The starting design was a 120-residue nanobody directed against a pentapeptide repeat-containing protein from Hyphomicrobiales. All structures and binding changes described here were computed, not observed.

Target sequence: MTQAARGETRREFRIDLSGTFIRRTDLSNADLEGADLRGADCAFVNFRGANLRDAMLDGTNLKGADLTGVRNLTRAQIARAIIDDQTILPSALAE

Starting nanobody: QVQLQESGGGLVQPGGSLRLSCAASGSSSYPLLQGWYRQTPGNQRELVATIISRGLLIYADSLKGRFTISRENAENTVYLQMNSLKPEDTAIYYCKYEYRGRDGGRINYWGQGTQVTVSS

Predicted complex (target, then binder):
């Protein structure tokens, strides 16, 4: 899809969605490792099965988001985000 | 200063197809994000589809499978192919390009909008 990214490493070319309005979208199974989602509006986003290893979630709006089956997400990451009673957490973090 | 030119809107019957295009001029850098949003009367703009610089494709959950976003990098042009159109797809469709500003933030440019009307 992107021709500019073929020679780049993951750490040199982060997905940058910081501050972006992307609510109600489908990011199921997306590889979001290291992605910058700080301040993004991800309300009601379908994250089912996505990889969120090291994703930056400071101030990310995750109200209503579906994180079922999300991989590599830590409690420390989710603690930095904004969630509500409609947010569906992966089973490892539901407690 | 970036200028966006949208085209491809119009009136179509249910089940029909349209292809929107959006070409940018006036930019010397690649955008961080190129995408389509739509707005119906009385509602906030909503994301339809977007491409980020690494080629990640993001679609509105309800529209995945009917709409396809694509890009021609050499021409700095993005397209939205809309199939199986329904009356609820009636809206003004806006293209949006986002660029990195000198301060590290994002600078957003919007097109003027193109009307898509799906009638019965």
């Amino acid at each position: 899809m992107t021709q500019a990214a073929r020679g780049e490493t993951r750490r040199e070319f982060r997905i940058d969605l910081s501050g972006t309005f992307i609510r109600r979208t489908d990011l199921s199974n997306a590889d979001l490792e290291g992605a910058d989602l700080r301040g993004a509006d991800c309300a009601f986003v379908n994250f089912r099965g996505a990889n969120l290893r090291d994703a930056m979630l400071d101030g990310t709006n995750l109200k209503g988001a579906d994180l079922t089956g999300v991989r590599n997400l830590t409690r420390a990451q989710i603690a930095r985000a904004i969630i509500d009673d409609q947010t569906i957490l992966p089973s490892a973090l539901a407690e | 200063q970036v200028q966006l030119q949208e085209s491809g809107g119009g009136l179509v019957q249910p089940g029909g197809s349209l292809r929107l295009s959006c070409a940018a001029s006036g930019s010397s850098s690649y955008p961080l994000l190129q995408g389509w949003y739509r707005q119906t009367p009385g509602n906030q703009r909503e994301l339809v589809a977007t491409i980020i610089s690494r080629g990640l494709l993001i679609y509105a959950d309800s529209l995945k499978g009917r709409f396809t976003i694509s890009r021609e990098n050499a021409e700095n042009t993005v397209y939205l192919q809309m199939n199986s159109l329904k009356p609820e797809d009636t809206a003004i469709y806006y293209c949006k390009y986002e660029y990195r500003g000198r301060d590290g933030g994002r600078i957003n440019y919007w097109g003027q909008g193109t009307q898509v009307t799906v009638s019965s």

With each chain numbered sequentially, the nanobody's Leu47, Ile52, Leu56 and Ile58 covered a largely hydrophobic patch of target loops comprising Ile15, Leu17, Ile22, Thr25 and Leu27. Its Tyr37, Tyr59 and Asp61 hydrogen-bonded to the target backbone, while Arg100 and Arg106 of CDR3 formed salt bridges with target Asp16.

The first variant carried glutamine in place of Arg54, a CDR2 residue that lay against target Phe13 and bonded to its backbone. The substitution was predicted to render the nanobody stickier toward the target, and it was kept. Gln54 bonded instead to the backbone of target Arg14 and rested against Arg14 and Ile15. A neutral amide may have been easier to accommodate beside that arginine than another positive charge.

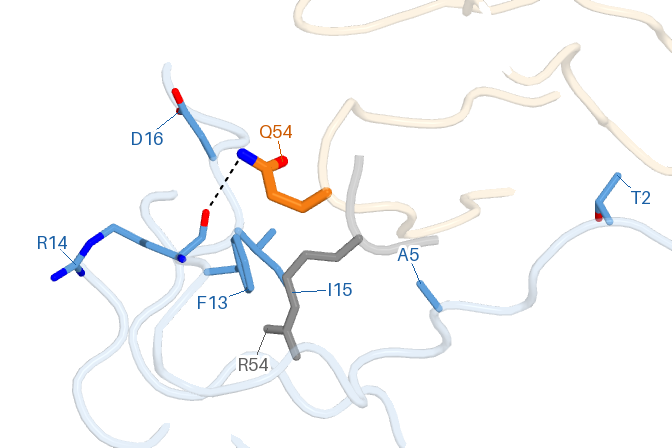
Glutamine (orange) in place of Arg54 (gray), with target residues including Phe13, Arg14 and Ile15 in blue. These views use one predicted model apiece and draw its polar contacts as dashes; the text goes by what most predictions agree on, which may be fewer bonds.

Next came isoleucine in place of Tyr30, a CDR1 residue without lasting target contact. This left a far weaker predicted binder. The variant could not be placed reliably on the target, so the loss had no explanation in contacts.

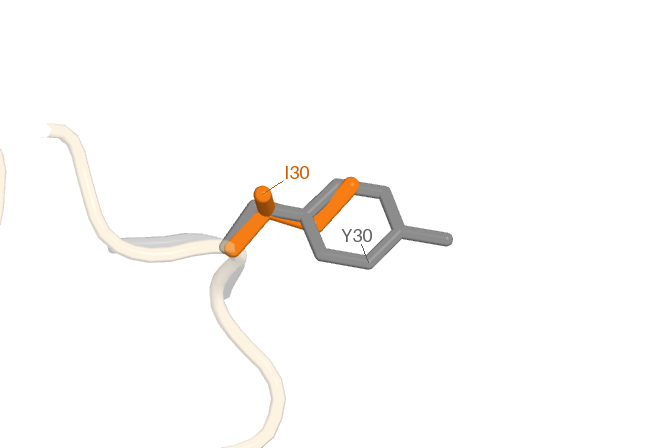
Isoleucine in place of Tyr30, overlaid on the earlier pose, with no target residue near enough to draw.

Methionine was tried in place of Ile58, which touched target Leu17, Thr25 and Leu27 from CDR2. As a variant of the best design so far, it was computed to bind more weakly. Methionine exchanged target Thr25 for Ile22, and binder Asp61 also lost Thr25, suggesting that the branched, less flexible isoleucine fitted better.

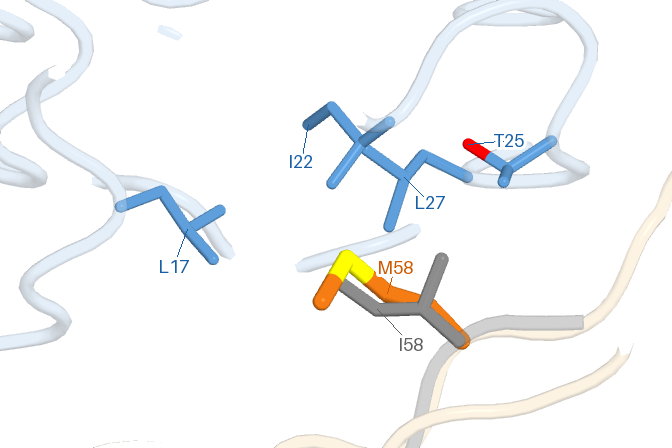
Methionine in place of Ile58, among target Leu17, Ile22, Thr25 and Leu27.

Another CDR2 variant had glycine in place of Ile52, which rested on target Ile15. In the prediction, this made the nanobody far less sticky. Glycine held no stable contact, and binder Tyr37 lost its bond to the backbone of target Phe21. Removing the side chain probably left a gap or loosened the loop.

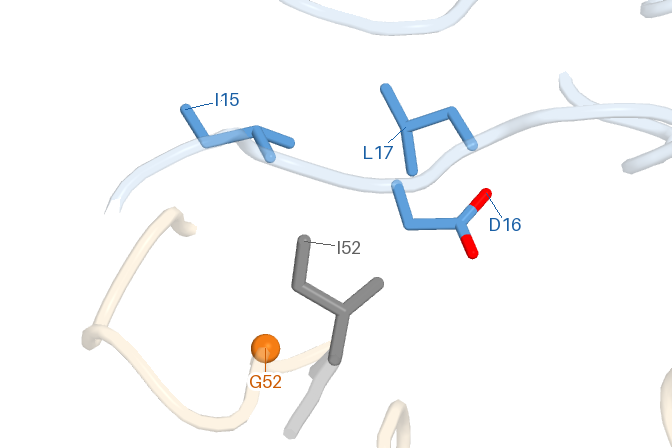
Glycine in place of Ile52, near target Ile15, Asp16 and Leu17.

Threonine in place of the same Ile52 was then combined with arginine in place of Glu98, a CDR3 residue that grazed target Thr20. The pair yielded a stronger predicted binder and was carried forward. The pose shifted: Arg98 formed a salt bridge with target Asp16 and hydrogen bonds with Ser18, whereas Thr52 only brushed target Ile15 and Leu17. Binder Leu33 and Arg106 also reached target Leu17 and Asp36, respectively. Reversing the charge near Asp16 plausibly helped, although neither substitution was tested alone.

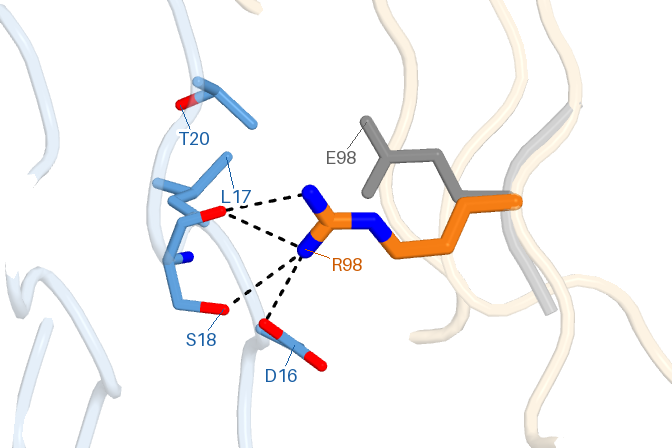
Arginine in place of Glu98, near target Asp16, Ser18 and Thr20, with the earlier binder overlaid on the new pose.

The next variant had arginine in place of Ser28 in CDR1 and glutamine in place of Ser53 in CDR2. The former serine had skimmed target Arg6 and Thr9, the latter Arg11 and Glu12. Relative to the best design so far, modelled binding was stronger, and both were retained. Gln53 lay against target Arg11 and bonded to the Glu12 backbone, and binder Thr52 settled onto target Ile15. Arg28 hardly met the target, so glutamine's longer reach was a possible explanation, though its effect was not isolated.

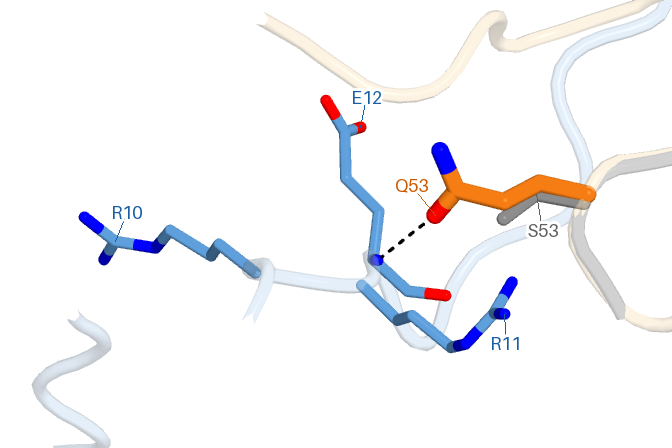
Glutamine in place of Ser53, beside target Arg10, Arg11 and Glu12.

In CDR3, serine in place of Lys96 accompanied lysine in place of Arg100. Lys96 had grazed target Thr20, and Arg100 had bridged target Glu12 and Asp16. Predicted stickiness was about the same, and the pair was not adopted. Ser96 made no lasting contact and Lys100 kept only the Glu12 bridge, perhaps sufficient because binder Arg98 and Arg106 still engaged Asp16.

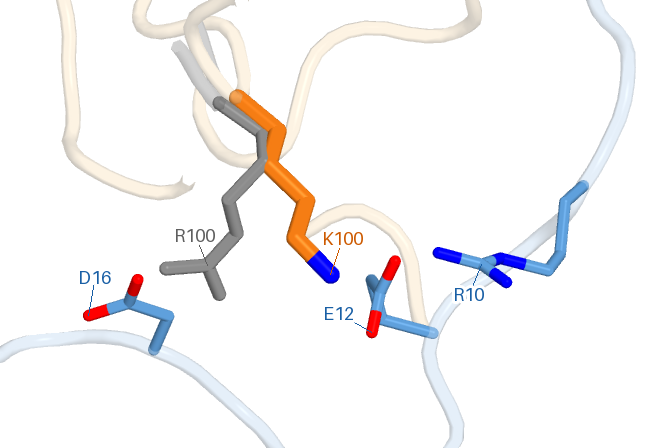
Lysine in place of Arg100, near target Arg10, Glu12 and Asp16.

In CDR1, glutamate in place of Tyr30 was paired with phenylalanine in place of Leu32. By now Tyr30 lay against target Thr9 and Arg11, and Leu32 against Glu12. The result was a weaker predicted binder. Glu30 did not engage, Phe32 moved to target Asp16, and binder Tyr37, Thr52 and Gln53 lost packing. Those losses apparently outweighed hydrogen bonds gained elsewhere.

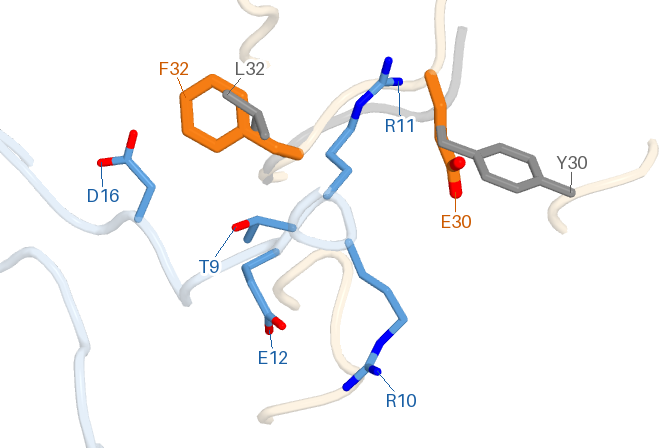
Glutamate and phenylalanine in place of Tyr30 and Leu32, with target Thr9, Arg11, Glu12 and Asp16.

Isoleucine was then tried in place of Ser29, which brushed target Arg6 from CDR1. This variant was computed to be about as effective as the best design so far and was set aside. Its backbone bonded to Arg6 and its side chain met target Thr9, contacts possibly too peripheral to matter.

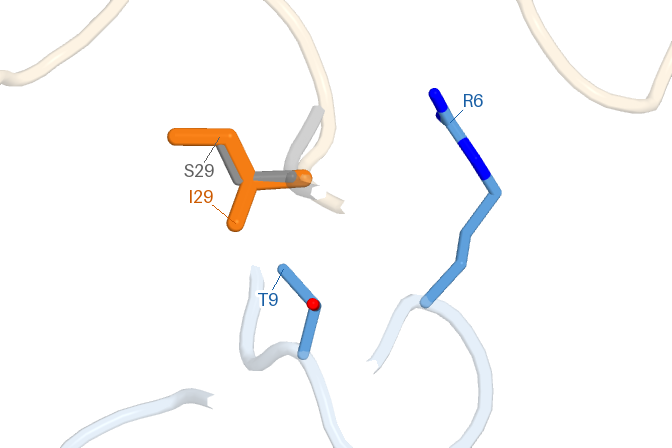
Isoleucine in place of Ser29, beside target Arg6 and Thr9.

Tyrosines were placed at both Leu32 and Leu33 of CDR1, which had touched target Glu12 and Leu17, respectively. They were predicted to render the nanobody much less sticky. Tyr32 met target Asp16 and Tyr33 met Leu17 and Thr20, but binder Tyr30 and Thr52 lost their packing. The bulkier rings may have displaced these neighbours.

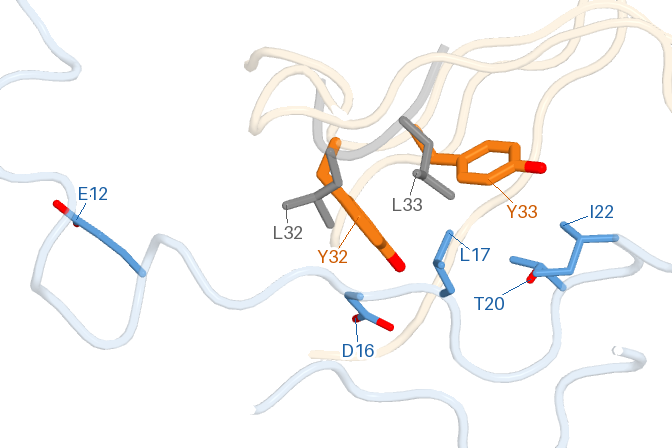
Tyrosines in place of Leu32 and Leu33, with target Glu12, Asp16, Leu17 and Thr20.

Serine was introduced in place of Arg106, which formed salt bridges with target Asp16 and Asp36 and a hydrogen bond with Ser18. This left a roughly equal predicted binder, and arginine stayed. Ser106 had no persistent contact. The arginine's attractions may have been offset by repulsion from nearby target Arg38.

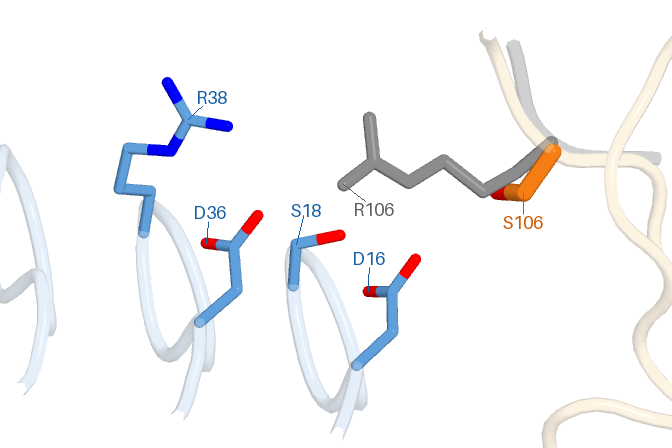
Serine in place of Arg106, with target Asp16, Ser18, Asp36 and Arg38.

Another variant had isoleucine in place of Leu56, which spanned target Ile15 and Leu27 from CDR2. It was modelled as a weaker binder than the best design so far. Ile56 reached only Ile15, and binder Arg100 lost its bridge to target Asp16. Since these side chains are isomers, the position of the branch probably mattered.

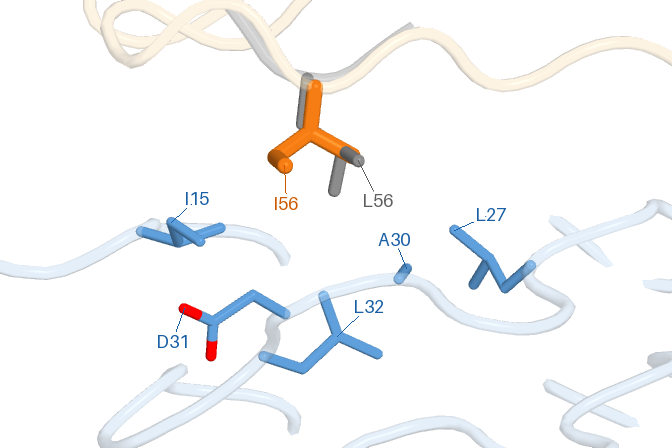
Isoleucine in place of Leu56, near target Ile15 and Leu27.

Glutamate in place of Ser29 was combined with asparagine in place of Leu32, altering CDR1 residues that grazed target Arg6 and rested on target Glu12, respectively. Together they made the nanobody less sticky in the prediction. Glu29 did not engage, Asn32 bonded to the backbone of target Asp16, and binder Tyr30 and Thr52 again lost their packing. The new bond seemingly did not repay that loss.

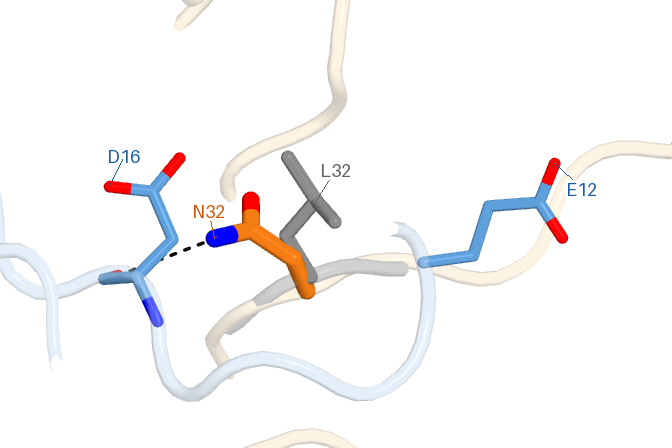
Asparagine in place of binder Leu32, near target Glu12 and Asp16.

Glutamate in place of Arg28, which skimmed target Arg6, came with tryptophan in place of Thr52, which sat on target Ile15. These left a far weaker predicted binder. No reliable pose emerged, so crowding by the large indole remained conjecture, and the charge reversal could also have contributed.

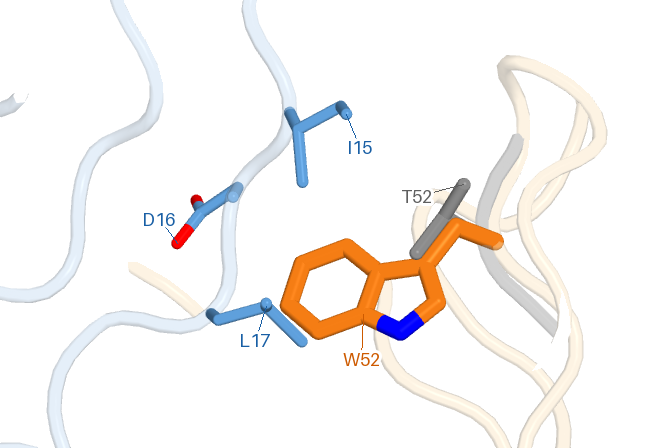
Tryptophan in place of Thr52, overlaid on the earlier pose near target Ile15, Asp16 and Leu17.

Asparagine was tried in place of Ser29, still in marginal contact with target Arg6. The variant was expected to bind about as well as the best design so far and was not kept. Asn29 merely brushed target Glu8 and Thr9, consistent with a position at the rim.

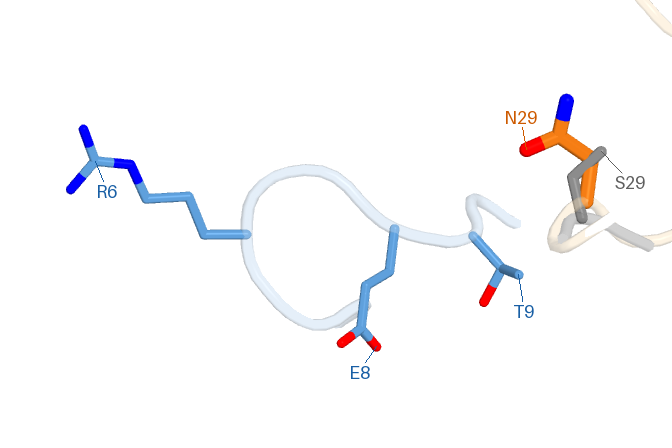
Asparagine in place of Ser29, near target Arg6, Glu8 and Thr9.

Methionine in place of Leu32, which touched target Glu12, was paired with phenylalanine in place of Leu56, which touched target Ile15 and Leu27. The pair was predicted to make the nanobody far less sticky. Phe56 additionally reached the target's Ala30 and Leu32, but Met32 moved to target Asp16, and binder Tyr30 and Leu33 lost their packing. Every replacement of binder Leu32 thus coincided with lost contacts at binder position 30, suggesting that leucine helped to position CDR1, although it was never changed alone.

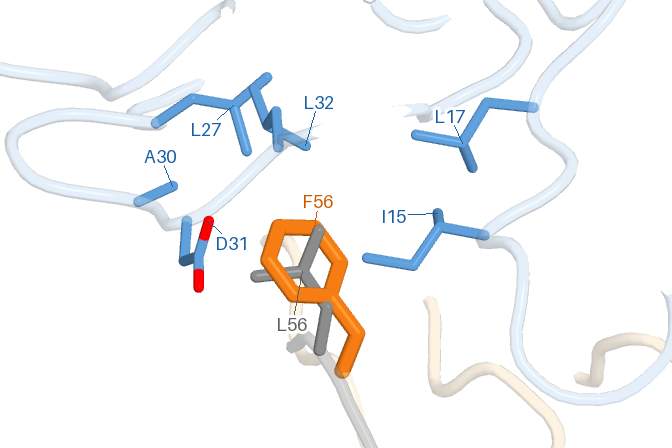
Phenylalanine in place of Leu56, among target Ile15, Leu27, Ala30 and Leu32.

The best design overall carried Arg28, Thr52, Gln53, Gln54 and Arg98. It was predicted to bind far more strongly than the starting nanobody, with a confidently modelled interface.

Final sequence: QVQLQESGGGLVQPGGSLRLSCAASGSRSYPLLQGWYRQTPGNQRELVATITQQGLLIYADSLKGRFTISRENAENTVYLQMNSLKPEDTAIYYCKYRYRGRDGGRINYWGQGTQVTVSS

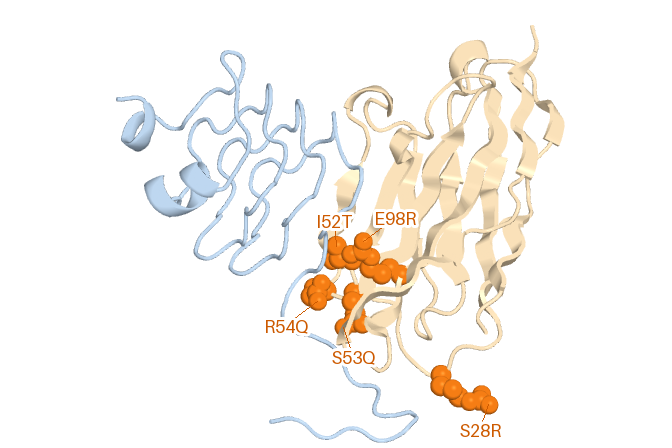
The final complex, with the target pale blue, the binder pale orange and the substituted side chains as orange spheres.

Taken together, the predictions favored a binder that covered the target's hydrophobic patch with closely fitting aliphatic side chains, notably Leu56 and Ile58 alongside Leu33 and Leu47, while its Tyr37, Tyr59 and Asp61 held the target backbone. They also favored a design with a modest side chain at position 52, glutamines at 53 and 54 bonding to the target backbone, and arginine at 98 facing target Asp16. Binder positions 29 and 106 tolerated the changes tried. The substitutions to avoid were glycine at 52, reshaped side chains at 56 and 58, and replacement of Tyr30, together with tryptophan at 52 and changes to the CDR1 leucines, for which the evidence came only from paired substitutions.